Substitutions in a helical minibinder against a heavy-metal-associated domain

A methionine in a surface loop distinguishes this site on a heavy-metal-associated domain-containing protein from Bacillota. Asparagines lie close by, with a cysteine-bearing loop and a short helix on one side and a sheet on the other. The binder has 77 residues and three helices. No affinity has been measured, and all structures and binding outcomes here are computed predictions.

Target sequence: MTKVYLLKGLDCPNCSAKIEKEVGELDGVTSSTVNLMNQTLTVQAGTSVATSLLDTVTTIVHSHEPDVEVS

Starting binder sequence: SESEEEEEIEEILKQNKEQAKKLKKHDPELLKEYYEKDLEKIKKLAEENEDDEEIKFNLEINERGYDEFQKILDEDS

Predicted complex (target, then binder):
Amino acid sequence: MTKVYLLKGLDCPNCSAKIEKEVGELDGVTSSTVNLMNQTLTVQAGTSVATSLLDTVTTIVHSHEPDVEVS
Amino acid sequence: SESEEEEEIEEILKQNKEQAKKLKKHDPELLKEYYEKDLEKIKKLAEENEDDEEIKFNLEINERGYDEFQKILDEDS
């Protein structure tokens, strides 16, 4: 399963790297790619993870950049 | 329609260009390194997911945005 999230307002390269790493370390995630220019996070994961993924991604993003809107 | 999609692309590129100008003030060499790695990663994703239109759309945005970013660097260097 591949899901692309918009990280509206993402403007910190170091935060982008941390978000990418932390999302990639989640159980069931096989790929995590943050694109700072496009402000996107692309996640490849098992379908069993998909239902909770937005909430978990939002929590991780907000731990680094609380003002970023995740959708 | 194609005109609606192109209009959306132009708005995204405009917003991304403004963001790049802000981030360049922070650390332009680090930002360039991030953008080059991100472009390489999205190209690989597109190759692995040839039928995924959302990934293809994001690849096009990244390629156009990277070209604009290079122009910004050249103007200020």

In the starting model, binder N16, L23, Y35, D38, I61, N62 and Y66 surround target N35 to N38, the stretch containing the methionine, M37. Binder Y34 reaches target P13, and binder K41 forms a salt bridge with target E20. All substitutions are in the binder, and each variant is compared with its parent, the best design up to that point.

If N16I is introduced in helix 1, predicted binding is severely impaired. The asparagine hydrogen-bonds to the backbone of target M37, which isoleucine cannot do, and the variant has no reliable placement on the target. The starting arrangement may depend on that polar anchor.

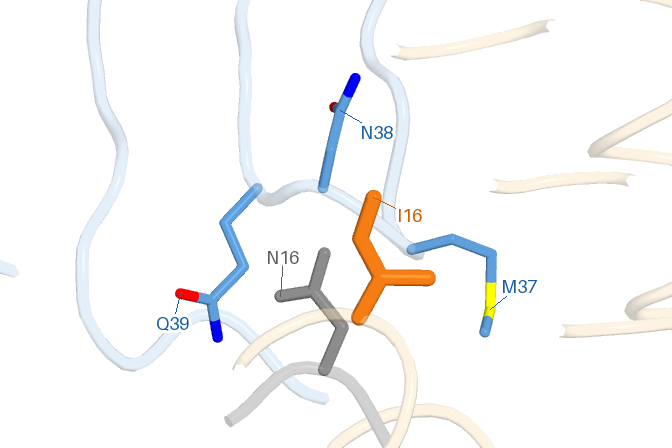
N16I is shown near target M37, N38 and Q39, with the old side chain gray, the new one orange and target residues blue. In every panel, a dashed line is a polar contact in that particular model; the text goes by what most predictions agree on, which may be fewer bonds.

The binder is changed by E8I, also in helix 1. What follows is a large loss of predicted binding. E8 has no persistent contact with the target, so the contacts do not explain why the variant fails to dock consistently.

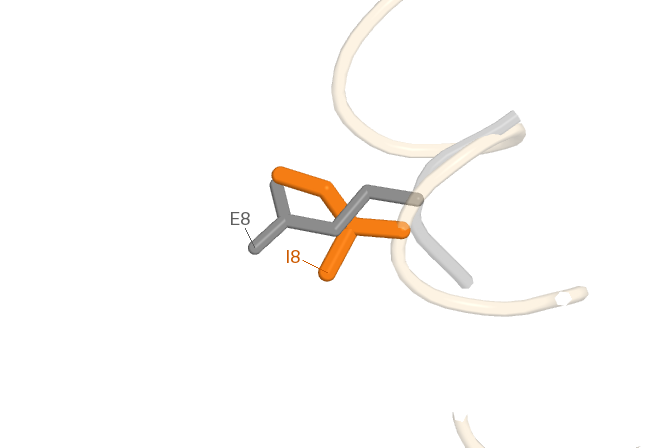
E8I is overlaid on the parent's pose, with no target residue close enough to draw.

Predicted binding by the H26Y variant falls far below that of the parent. The histidine, in the loop after helix 1, forms no lasting target contact, and the tyrosine variant yields no dependable complex. The larger ring may be hard to accommodate among the starting design's other side chains.

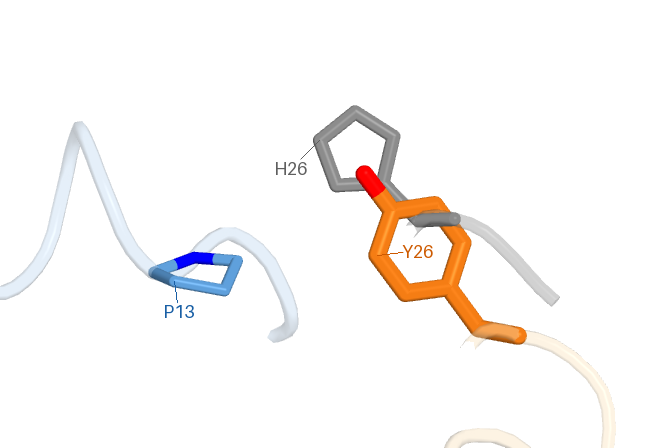
H26Y is shown near target P13.

With I61V in helix 3, the prediction is a severe impairment of binding. I61 rests against target N38, and with valine the binder's position becomes uncertain. Valine is smaller by one carbon, so close packing here may matter.

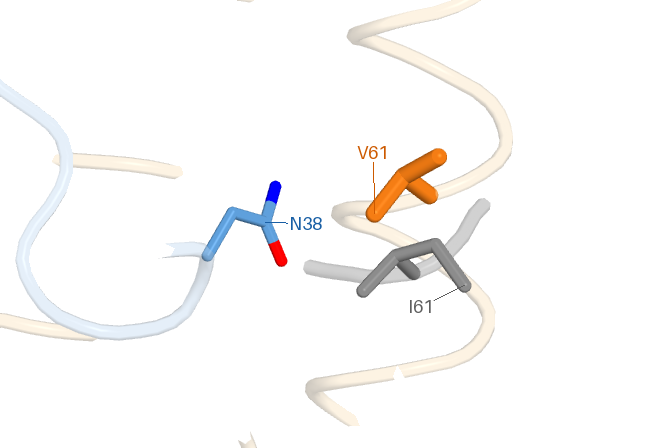
I61V is shown beside target N38.

Helix 3 next receives E68F, with no net effect on predicted binding. Neither glutamate nor phenylalanine holds a contact with the target, so the added ring apparently has nothing to bury itself against.

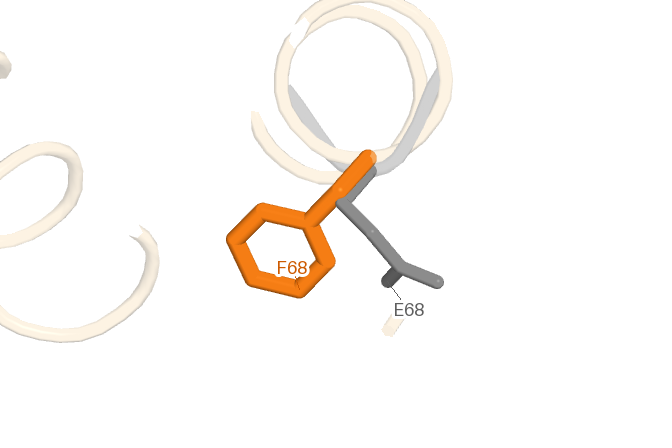
E68F is shown with no target residue in drawing range.

The L45I variant trails the parent by a wide margin in predicted binding. L45, in helix 2, lies against T33 and T42 on the target's sheet, whereas the variant has no trustworthy pose. Isoleucine is equally hydrophobic but branches nearer the backbone, which suggests that shape matters.

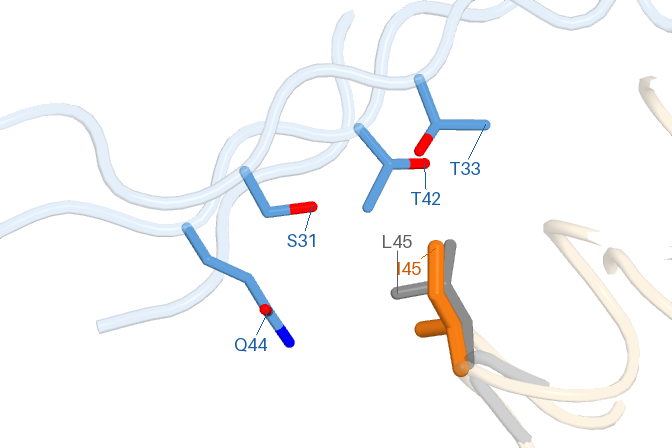
L45I is overlaid on the parent's pose near target S31, T33, T42 and Q44.

If L31F, Y35F and N49I are introduced together, predicted binding drops sharply. In the parent, Y35 lies against target L36 and M37, while L31 only grazes target P13 and L36, and N49 grazes target T2 and Q44. All three replacements are more hydrophobic, yet no reliable complex results. Their effects cannot be separated.

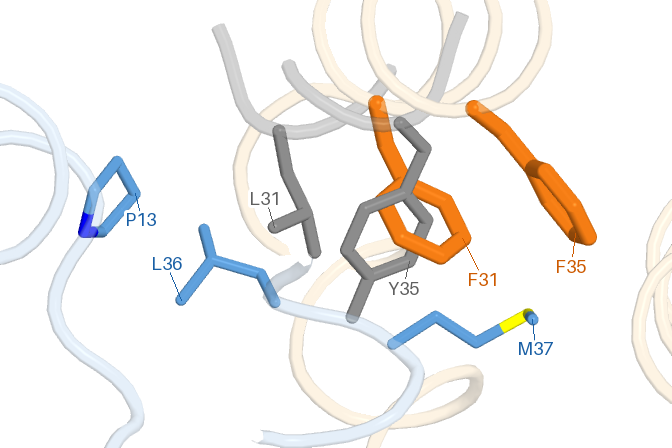
Y35F and L31F are shown near target P13, L36 and M37.

The binder is changed by Y35W, N62S and Y66F, and weaker predicted binding follows. W35 keeps the contact with target M37 but not L36. S62 retains hydrogen bonds to target N35 and N38 but loses the packing against N38, and F66 leaves M37. Some contacts form elsewhere, including a hydrogen bond from binder Q19 to the target L36 backbone, while binder N16 and Y34 lose their backbone bonds. Looser packing around the methionine loop is a plausible cause, though no single substitution can be blamed.

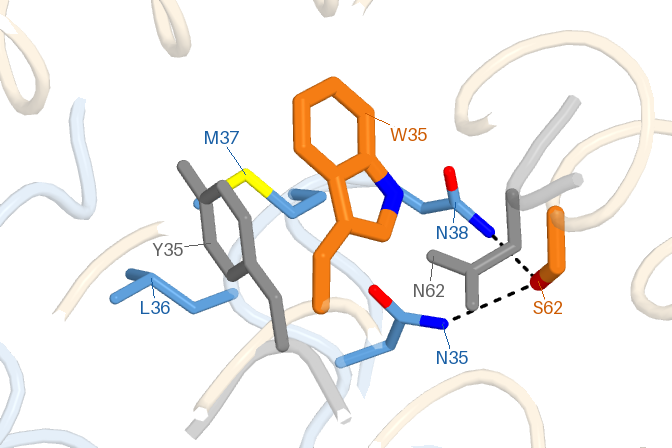
N62S and Y35W are shown with target N35, L36, M37 and N38.

Predicted binding by the variant combining H26Y, Y34M and D38A surpasses that of the parent. The pose shifts. Y26 now meets target P13 and hydrogen-bonds to the backbone of target D11. M34 gives up the tyrosine's bond to the P13 backbone and lies against target P13 and L36. A38 stays against target N35 without the aspartate's bond to the L36 backbone, which binder Q19 now engages. Binder N16 loses its bond to target M37 and rests against N38.

Since H26Y alone is strongly unfavorable, the smaller side chains at 34 and 38 may permit a pose that suits it, but the gain belongs to the set. All three substitutions are carried forward.

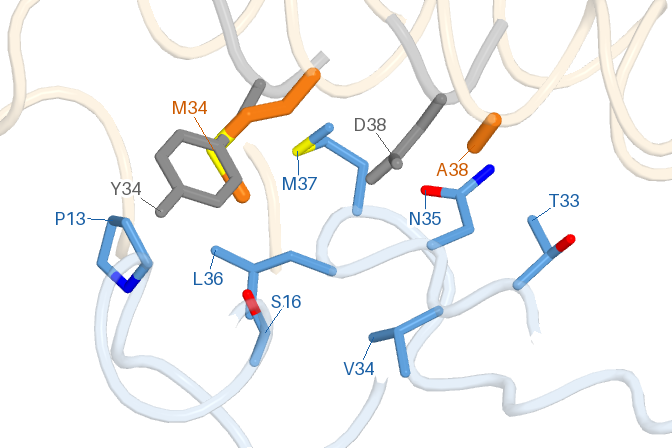
Y34M and D38A are shown with target residues including P13, N35, L36 and M37.

When K41R is made in helix 2 of this new parent, predicted binding is essentially unchanged. Arginine reproduces the lysine's salt bridge with target E20, its hydrogen bond to the S32 backbone and its contact with T33. Either long, positive side chain seems to serve.

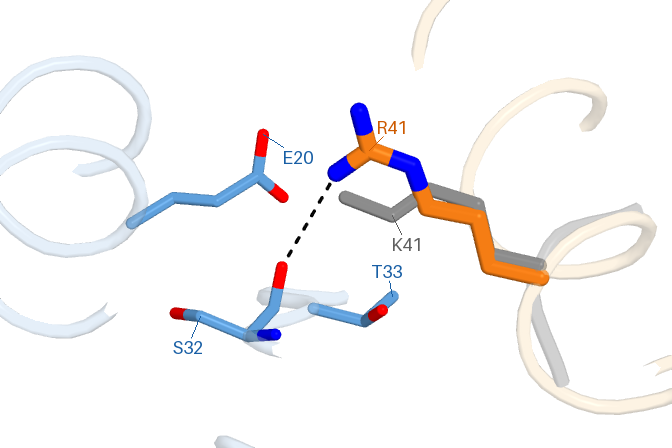
K41R is shown with target E20, S32 and T33.

The binder is changed by Y35F alone, and predicted binding declines. Y35 lies against target N35 and M37, whereas F35 keeps only M37, and binder L23 loses touch with M37 too. The hydroxyl has no identified hydrogen bond to the target, but may help seat the ring beside the polar asparagine.

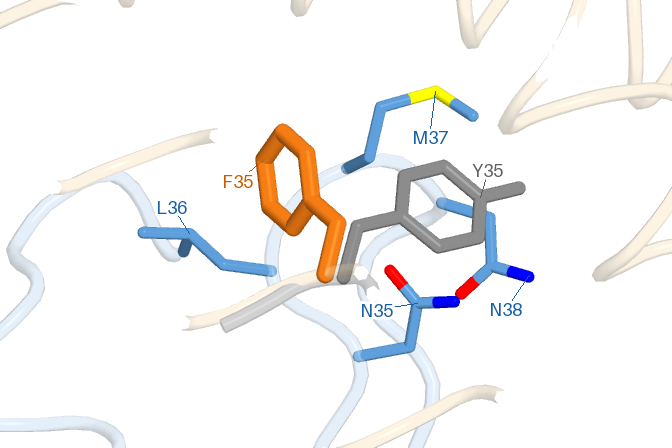
Y35F is shown with target N35, L36, M37 and N38.

The I42P variant lags far behind the parent in predicted binding. I42 covers target T33 and T42, and proline holds neither. The salt bridge from binder K41 to target E20 also disappears, as do the contacts of binder I55 with target T2 and binder N58 with target T42. Proline lacks the backbone NH needed within a helix, so distortion of helix 2 could explain the spread of the losses.

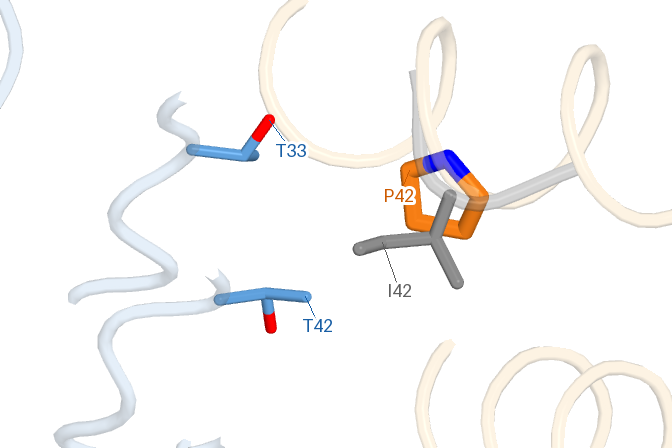
I42P is shown near target T33 and T42.

If F69L is introduced in helix 3, a large impairment of binding is predicted. F69 lies against target M37, and the leucine variant finds no well-defined pose. Aromatic rings pair well with methionine's polarizable sulfur, and leucine probably offers too little surface in exchange.

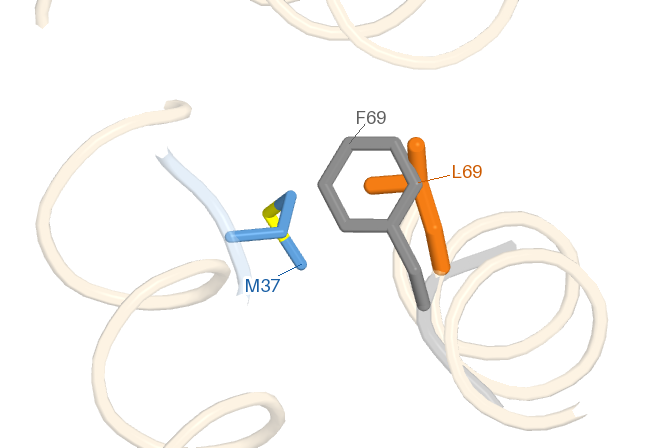
F69L is shown near target M37.

The loop is changed by Y26M, which weakens predicted binding. Methionine keeps the contact with target P13 but cannot supply the tyrosine's hydrogen bond to the D11 backbone. A new salt bridge from binder K22 to target D11 apparently does not compensate. In this pose, tyrosine's ring and hydroxyl seem the better match.

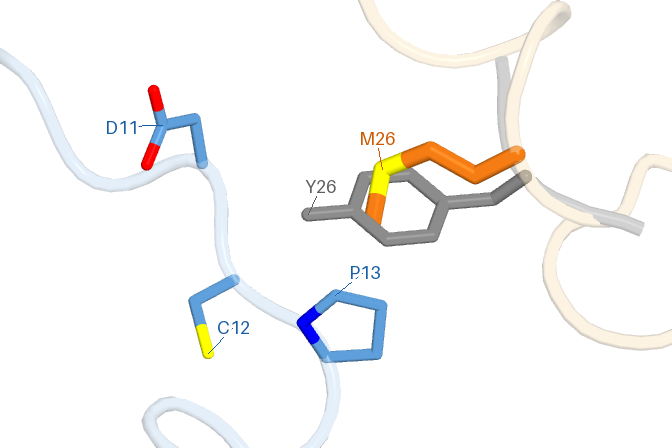
Y26M is shown with target D11, C12 and P13.

Predicted binding by the N16I variant, now built on the parent with Y26, M34 and A38, far surpasses that of its parent. N16 rests only against target N38, while I16 reaches M37 as well. Binder K22 gains a salt bridge with target D11, although binder L23 loses contact with M37 and Y26 with P13. The contrast with the earlier N16I variant probably reflects the shifted pose: the asparagine has already lost its backbone bond, so isoleucine adds nonpolar contact without that cost. I16 is carried forward.

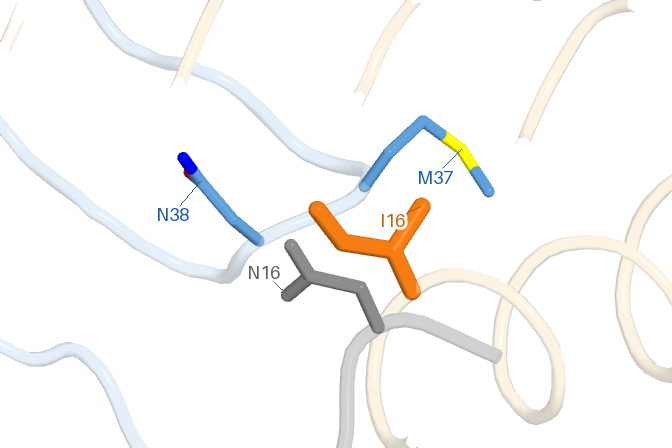
N16I is shown beside target M37 and N38.

If L23A, I61T and F69L are introduced, predicted binding falls steeply. In the parent, L23 lies against target D11 and L36, F69 against M37, and I61 only brushes N38. Each replacement removes nonpolar bulk, and the variant does not dock reliably. F69L alone is very damaging in the previous parent, so the other two cannot be judged individually.

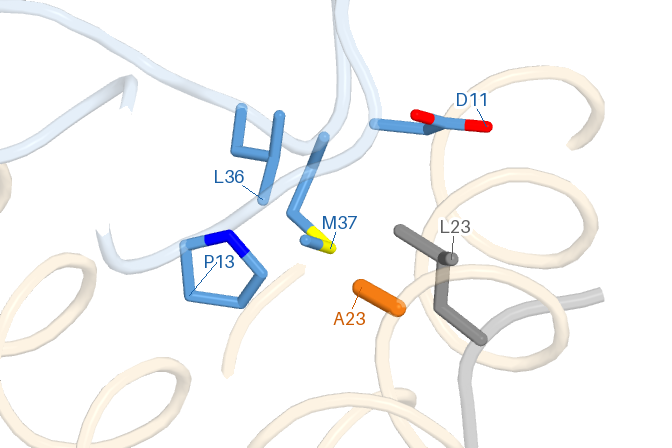
L23A is shown near target D11, P13, L36 and M37.

The binder is changed by L45Y, and the predicted consequence is poorer binding. Tyrosine keeps the leucine's contact with target Q44 and adds packing and a hydrogen bond at target S31. Further contacts appear, including hydrogen bonds to target Q39 and T2, but binder I16 loses M37 and binder K22 loses its salt bridge with D11. The larger ring may nudge the binder away from a better fit at the methionine.

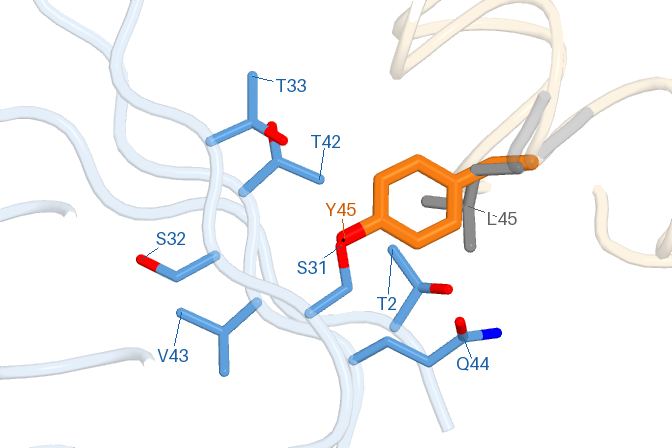
L45Y is shown with target residues including S31, T33, T42 and Q44.

The A20R variant, altered in helix 1, exceeds the parent in predicted binding. Both alanine and arginine only skim target M37, so direct contacts do not explain the gain. Binder Y26 regains target P13 and binder L31 meets M37, while the salt bridge from binder K22 to target D11 is lost, suggesting an indirect effect on seating. R20 is carried forward.

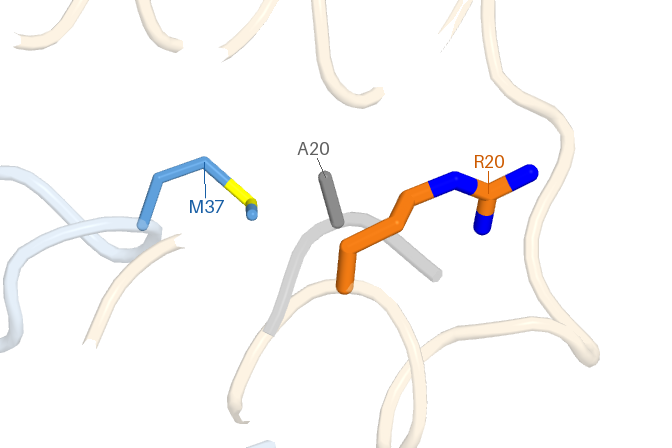
A20R is shown near target M37.

The best design overall carries N16I, A20R, H26Y, Y34M and D38A. Its interface is modelled with confidence, and its predicted binding is far better than that of the starting design.

Final binder sequence: SESEEEEEIEEILKQIKEQRKKLKKYDPELLKEMYEKALEKIKKLAEENEDDEEIKFNLEINERGYDEFQKILDEDS

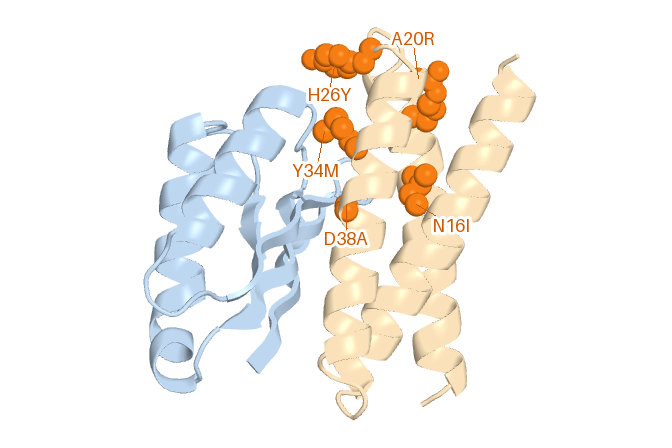
The final complex is shown with the target pale blue, the binder pale orange and the substituted side chains as orange spheres.

Against this target, the predictions favor enclosing M37 with nonpolar and aromatic side chains: isoleucine at binder position 16, leucine at 31, tyrosine at 35 and phenylalanine at 69. Beside target P13, L36 and N35, they favor Y26, M34 and A38 as a set, and I16 is favored only once that set is present. Binder L23 covers target D11 and L36, while I42 and L45 lie on the sheet. The final model's polar contacts include binder Q19 to the backbones of target L10 and L36, binder N58 to target T42, and binder N62 to target N35. Position 41 accepts lysine or arginine opposite target E20, and arginine is preferred to alanine at binder position 20 for less clear reasons.

The predictions disfavor proline within helix 2, smaller side chains at 61 or 69, and the tested replacements for Y35 and L45. Hydrophobic substitutions away from the target, at positions 8 and 68, bring no predicted benefit, and extra hydrogen bonds do not ensure a gain when packing against M37 is lost.